Interviewer: What is the target?

Designer: It is the L25 domain-containing protein bL25 from Eubacteriales, a component of the large ribosomal subunit. Our sequence may cover just one domain.

Interviewer: The target reads: MINVLHRDSSKKTKFVRDKGFIPAVIYGRQLEKSIPIEIYKTDFKRFLENNPSNRFVDLSLDGDVKKCLITDVQIDGVRDCILHIDFRLVE

The starting nanobody, numbered sequentially like the target, reads: EVKLVESGGGLVQPGGSLRLSCAASGSTSSIVIMGWYRQTPGKQRDLVADILRHGLAKYGDSVKGRFTISRDNTKNTVYLQMNSLKPEDTAVYYCYGNTRDDEDYWGQGTQVTVSS

Predicted starting complex, target first:
């Protein structure tokens, strides 16, 4: 389980990354609007190291746990760093 | 909106190899999962393998270690390398795609026959 924070989507995503977070989004048919979030980089990196083949992750947002499929991980091709993550909410 | 076109099926002897390809067209930027299912008459389609946009793959138990799935996002194409083929791999192989909106798309299928 990873704790995540709401993200102000009006702010540049570079600002989010400079503070050690990865900008991300929770989307799905169950949601009227996608939810912009941010994830502490070390928490997500630890999750991947411990769960290298797992497609699913539990995200805690505002105390509510959301099971999500990791549908995209955008990586900077020059550096080995994550630019953005797409999470699809699972029923 | 998304069309999937398979190629590479055919007849092969046991122990042989085949490589399947599936090219996607249309709204291809929305495709998050690409993969392959197979079906024999009278049975449900079974997962052979699929692969996420960022490269994480999943395999059916009966094909682990023999089949390898790969994806070229610049060509919107998924490949299935099938090695050490067995008669029980005989089936119609369908290309599968799933979009961001969780919509499923299927190809028309290609026959793979493994027989001596």
């Amino acid at each position: 389980m990873i704790n995540v924070l709401h993200r102000d989507s009006s702010k540049k995503t570079k600002f989010v990354r400079d503070k050690g977070f990865i900008p991300a989004v929770i989307y799905g048919r169950q949601l009227e609007k996608s939810i912009p979030i941010e994830i502490y980089k070390t928490d997500f990196k630890r999750f991947l190291e411990n769960n290298p083949s797992n497609r699913f992750v539990d995200l805690s947002l505002d105390g509510d746990v959301k099971k999500c499929l990791i549908t995209d991980v955008q990586i900077d091709g020059v550096r080995d760093c994550i630019l953005h993550i797409d999470f699809r909410l699972v029923e | 909106e998304v069309k999937l076109v398979e190629s590479g099926g055919g007849l092969v002897q046991p122990g042989g190899s085949l490589r399947l390809s599936c090219a996607a067209s249309g709204s291809t930027s929305s495709i998050v999962i690409m993969g392959w299912y197979r079906q024999t008459p009278g049975k449900q389609r079974d997962l052979v393998a699929d692969i996420l946009r960022h490269g994480l793959a999943k395999y059916g138990d009966s094909v682990k270690g023999r089949f390898t799935i790969s994806r070229d996002n610049t060509k919107n194409t998924v490949y299935l390398q099938m090695n050490s083929l067995k008669p029980e791999d005989t089936a119609v192989y369908y290309c599968y795609g799933n979009t961001r909106d969780d919509e499923d798309y299927w190809g028309q299928g290609t026959q793979v026959t493994v027989s001596s």

Where is the site?

Designer: It spans the target's strand residues Tyr27, Leu69 through Gln74, Asp86 and Arg88, and its loop residues Arg29, Pro52, Ser53 and Arg55. All structures are computer models, and the effects on binding are predicted from them, not measured.

Interviewer: What happens with Leu52 to Trp in the nanobody's CDR2?

Designer: Leu52 rests against the target's Arg55. The mutation is predicted to weaken binding greatly. No reliable pose emerges, but the indole may be too bulky here.

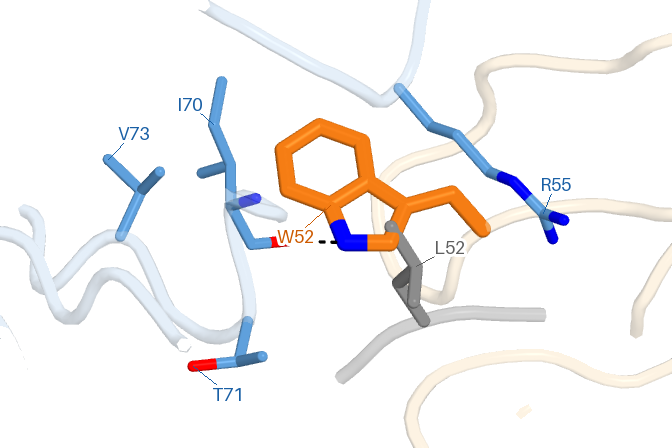
Leu52 to Trp near target Arg55 and Thr71, with the old side chain gray, the new one orange and target residues blue. The close-ups each come from a single predicted structure, whose polar contacts are dashed; the description keeps to bonds found in a majority of the models.

Interviewer: And Val32 to Asn, in CDR1?

Designer: Val32 sits against the target's Thr71. This design is expected to be a weaker binder. Its placement is uncertain, though a polar amide probably replaces a small hydrophobic contact poorly.

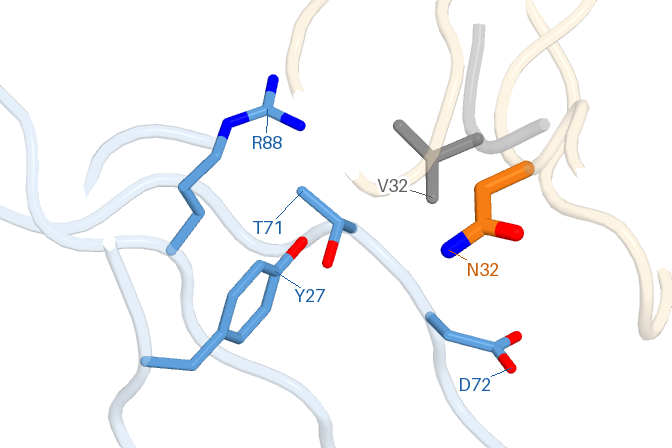
Val32 to Asn, with target Tyr27, Thr71, Asp72 and Arg88.

Interviewer: What about His54 to Asn in CDR2?

Designer: His54 lies against the target's Ile70 and Val73, and the modelled interaction gets weaker on replacing it. Asn still touches Val73 and hydrogen-bonds to its backbone, but loses Ile70. The binder's Leu52 gains target Thr71, while its Leu56 leaves target Ser53. The new bond apparently cannot make up for the ring.

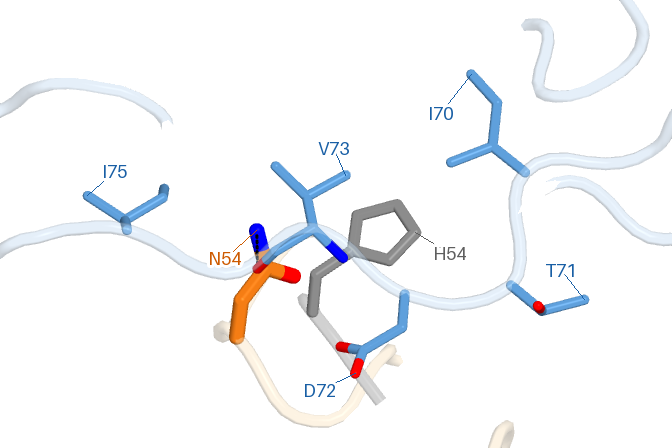
His54 to Asn beside target Ile70 and Val73.

Interviewer: How does Lys58 to Asn fare?

Designer: This CDR2 lysine leans on the target's Arg55, putting two positive charges close together. Predicted binding is about the same. Asn hardly reaches Arg55, so lost repulsion and lost packing may cancel.

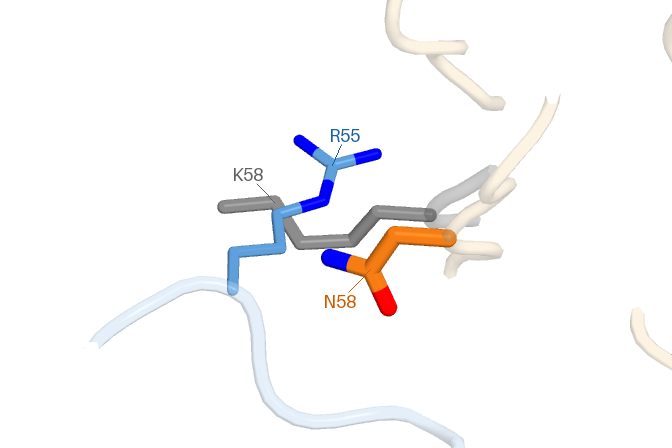
Lys58 to Asn beside target Arg55.

Interviewer: In CDR3, what does Arg100 to Ile do?

Designer: Arg100 packs against the target's Tyr27 and forms a salt bridge with its Asp86. The mutation is expected to reduce affinity. Ile keeps the tyrosine contact but cannot pair with Asp86, which probably explains the loss, despite a new bridge from binder Asp102 to target Arg29.

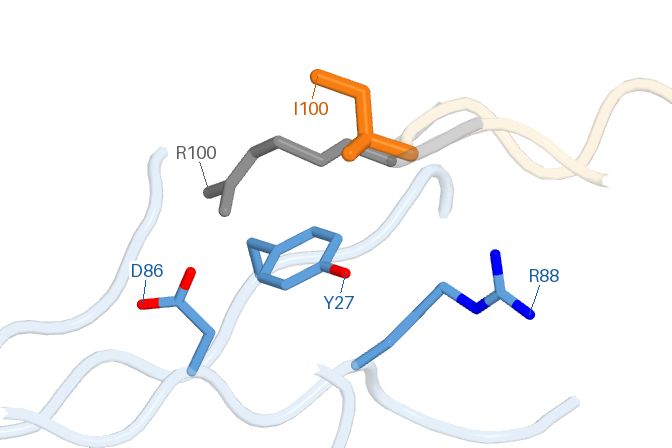
Arg100 to Ile, with target Tyr27, Asp86 and Arg88.

Interviewer: And its neighbor, Asp101 to Ser?

Designer: Asp101 makes a backbone hydrogen bond with the target's Arg29. Expected affinity is essentially unchanged. Ser keeps that bond, suggesting the carboxylate is dispensable.

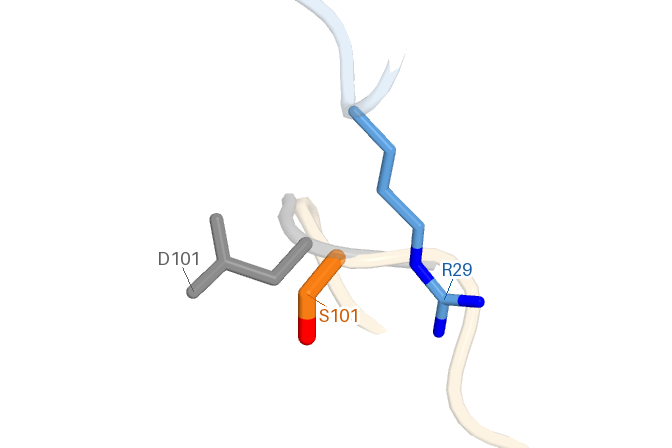
Asp101 to Ser near target Arg29.

Interviewer: What about Asn98 to Glu in the same loop?

Designer: Asn98 hydrogen-bonds to the target's Arg88. With Glu, the modelled interaction gets much weaker, and there is no dependable pose. An acid near arginine sounds attractive, but the longer, charged side chain may not fit.

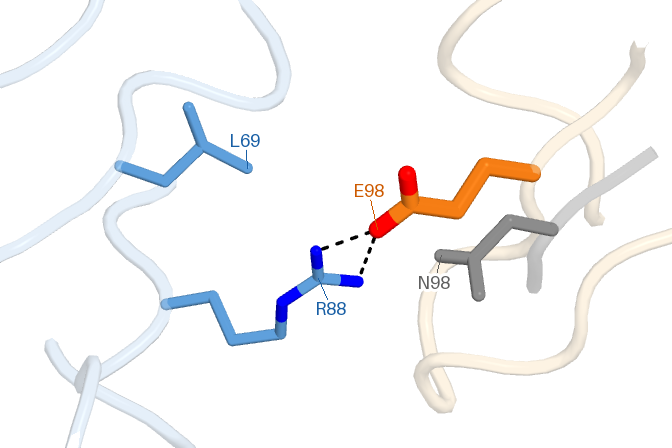
Asn98 to Glu, with target Leu69 and Arg88.

Interviewer: Back in CDR1, how about Ile33 to Gln?

Designer: Ile33 only grazes the target's Leu69 and Arg88. The design is expected to be a far weaker binder, and cannot be placed with confidence. Such faint contacts don't explain that; Ile may support the nanobody's own loops.

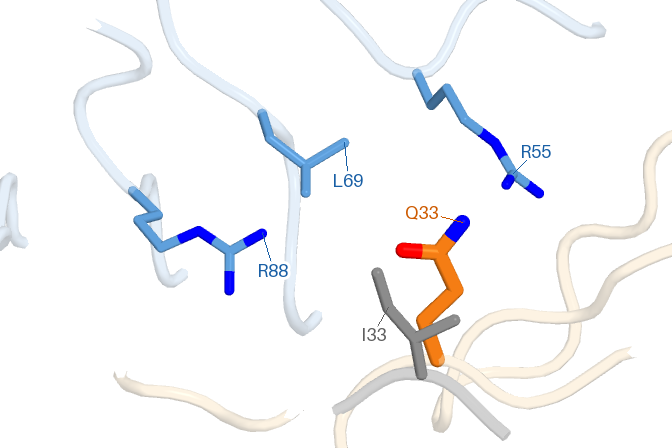
Ile33 to Gln, with target Arg55, Leu69 and Arg88.

Interviewer: What comes of Asp50 to Asn in CDR2?

Designer: Asp50 has both a salt bridge and a backbone hydrogen bond with the target's Arg55. Asn is predicted to weaken binding sharply. No trustworthy pose results, but since the shapes are so similar, the missing charge is the likely cause.

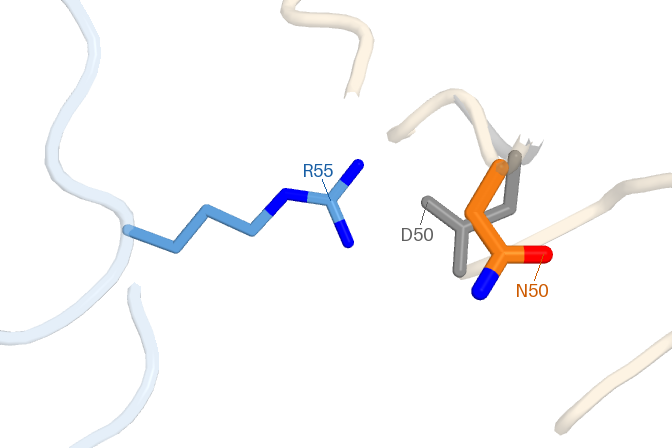
Asp50 to Asn, overlaid on the earlier design's pose beside target Arg55.

Interviewer: And Asp102 to Gly in CDR3?

Designer: Asp102 packs against the target's Arg88 and forms a salt bridge with it. The mutation is expected to enhance affinity, so this design becomes the parent sequence. Gly scarcely meets Arg88, but CDR2 shifts. The binder's Leu52 gains target Thr71 and Asp72, and its His54 trades target Ile70 and Val73 for a hydrogen bond to Asp72. Binder Leu56 loses target Ser53. Glycine's flexibility may let the nanobody settle more favorably.

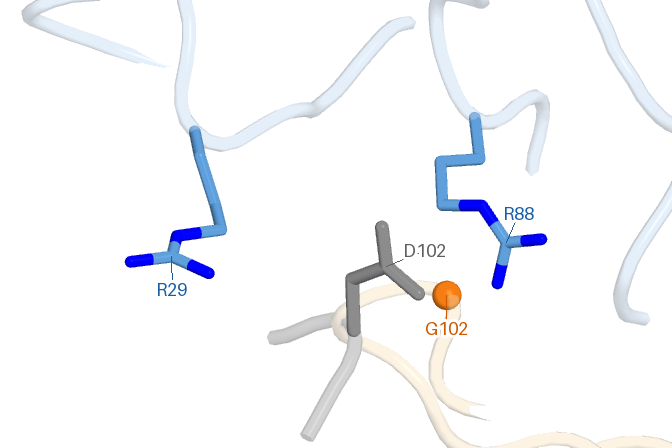
Asp102 to Gly, with target Arg29 and Arg88.

Interviewer: On that background, what does Lys58 to Arg do?

Designer: Lys58 now hydrogen-bonds to the backbone of the target's Ser53 and packs against Ser53 and the like-charged Arg55. Arg is predicted to strengthen binding, and joins Gly102 in the parent sequence. The contacts are the same, so they don't explain the gain. Perhaps the broad guanidinium group makes them better.

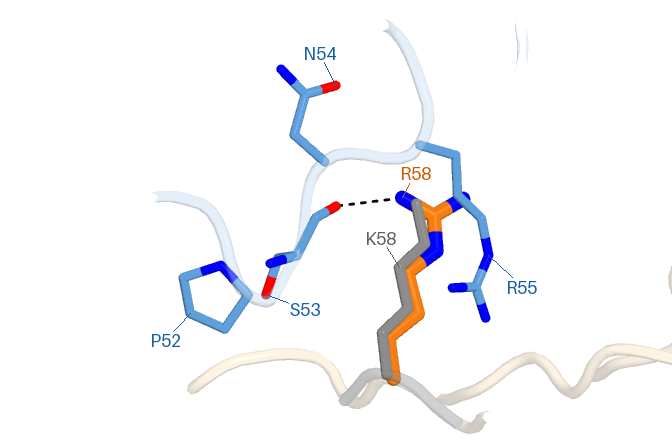
Lys58 to Arg beside target Ser53 and Arg55.

Interviewer: What about Val32 to Ser?

Designer: Val32 still rests on the target's Thr71. The modelled interaction gets weaker. Ser all but loses Thr71, although binder Leu52 gains target Val73 and binder Arg100 adds a backbone hydrogen bond with target Tyr27. As with Asn, losing valine's hydrophobic contact seems costly.

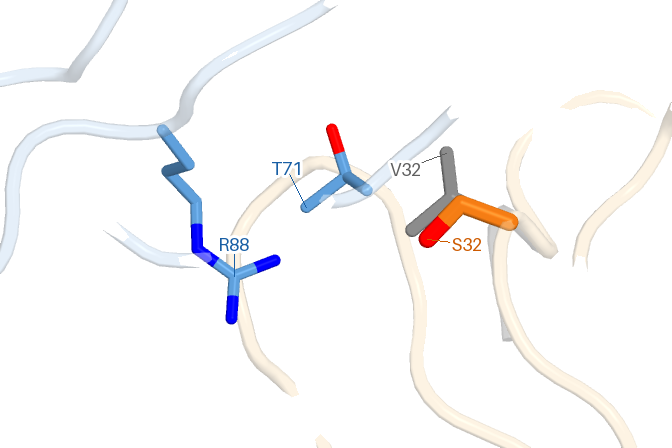
Val32 to Ser, with target Thr71 and Arg88.

Interviewer: And His54 to Glu?

Designer: His54 now hydrogen-bonds to the target's Asp72 and lies against Asp72 and Gln74. Glu is expected to reduce affinity greatly. It touches target Val73 and Gln74, and binder Arg100 gains a backbone bond with target Tyr27. But a negative charge now faces Asp72, probably replacing the hydrogen bond with repulsion.

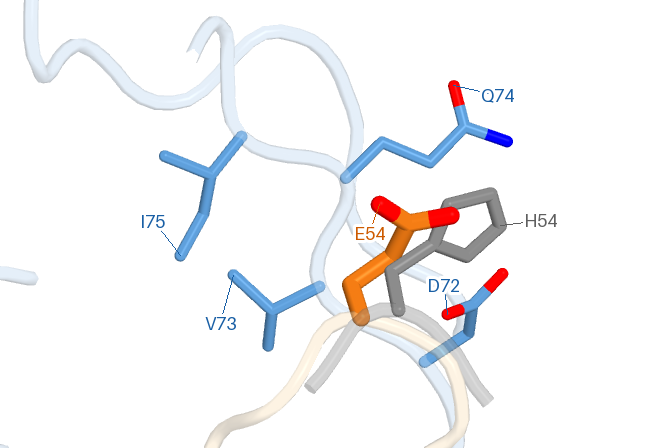
His54 to Glu beside target Asp72, Val73 and Gln74.

Interviewer: How does Asp101 to Pro turn out?

Designer: In this parent sequence, Asp101 just brushes the target's Arg29 and Arg88. The design is expected to be a much weaker binder. Pro makes a backbone hydrogen bond with Arg29, but CDR2 reverts to earlier contacts: binder Leu52 loses target Thr71 and Asp72, and binder His54 loses its bond to Asp72. Since Ser was tolerated earlier, proline's rigidity is the likelier culprit.

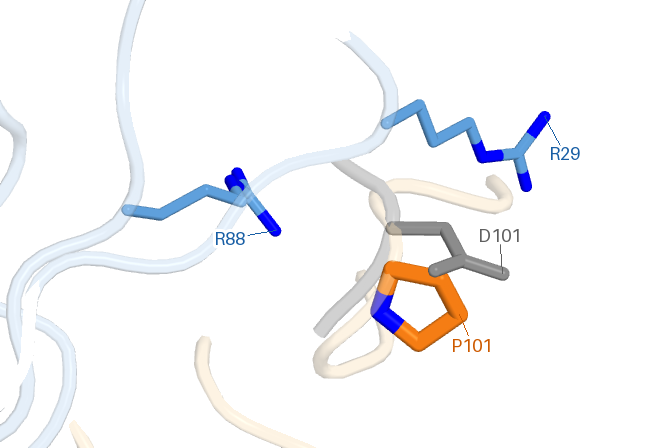
Asp101 to Pro, with target Arg29 and Arg88.

Interviewer: What about Ile51 to Asp in CDR2?

Designer: Ile51 has only marginal contact with the target's Arg55. The mutation is predicted to weaken binding severely, and leaves no credible pose. This position usually faces the nanobody's core, where a charge could disrupt the loop.

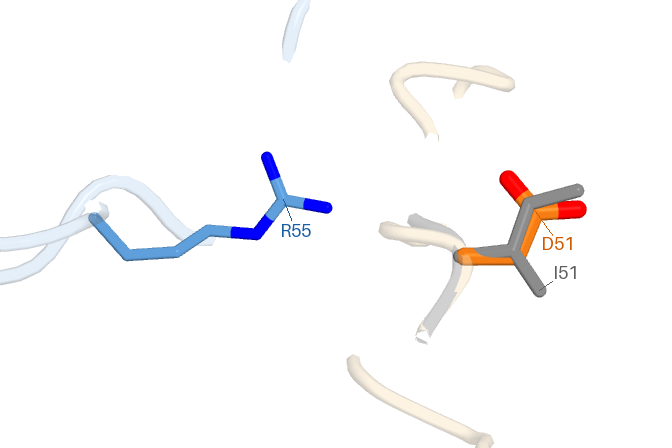
Ile51 to Asp, overlaid on the earlier design's pose near target Arg55.

Interviewer: And Leu52 to Ile?

Designer: Leu52 now nestles against the target's Arg55, Thr71 and Asp72. The modelled interaction gets far weaker. Ile keeps all three and adds Val73, but binder Arg58 loses its hydrogen bond to target Ser53. That hardly explains so large a drop; together with Trp, it suggests leucine's exact shape matters.

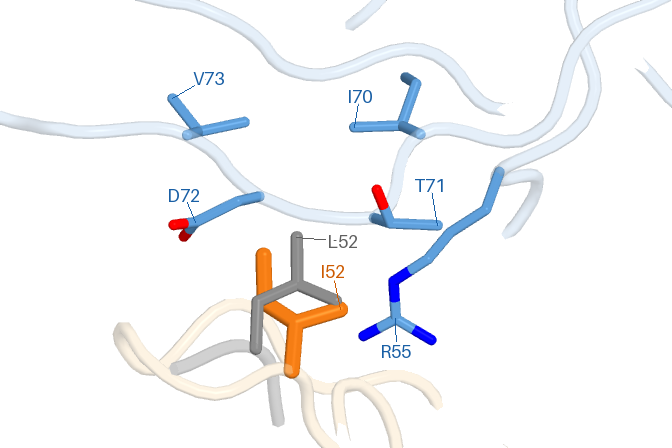
Leu52 to Ile, with target Arg55, Thr71, Asp72 and Val73.

Interviewer: Which design is best overall?

Designer: The one carrying Asp102 to Gly and Lys58 to Arg. It is expected to be a far stronger binder than the start, with moderate confidence in the modelled interface. Its sequence is: EVKLVESGGGLVQPGGSLRLSCAASGSTSSIVIMGWYRQTPGKQRDLVADILRHGLARYGDSVKGRFTISRDNTKNTVYLQMNSLKPEDTAVYYCYGNTRDGEDYWGQGTQVTVSS

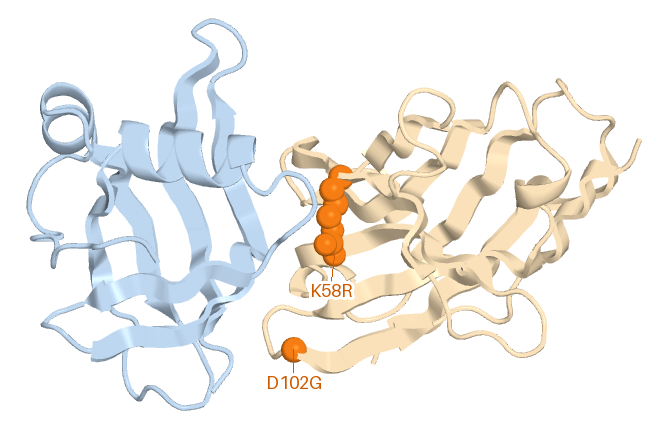
The final complex, with the target pale blue, the binder pale orange and the changed side chains as orange spheres.

Interviewer: So what does this target want from a binder?

Designer: The predictions favor charge partners: binder Asp50 for target Arg55, and binder Arg100 for target Asp86. Around the target's Thr71 and Asp72, they favor hydrophobic Val32 and Leu52, with His54 hydrogen-bonding. They also favor Arg58 by target Ser53, neutral Asn98 by target Arg88, and flexible Gly102. They disfavor polar replacements for the binder's Val32, Ile33 and Ile51, a bulkier or differently branched residue at 52, glutamate at 54 or 98, and proline at 101.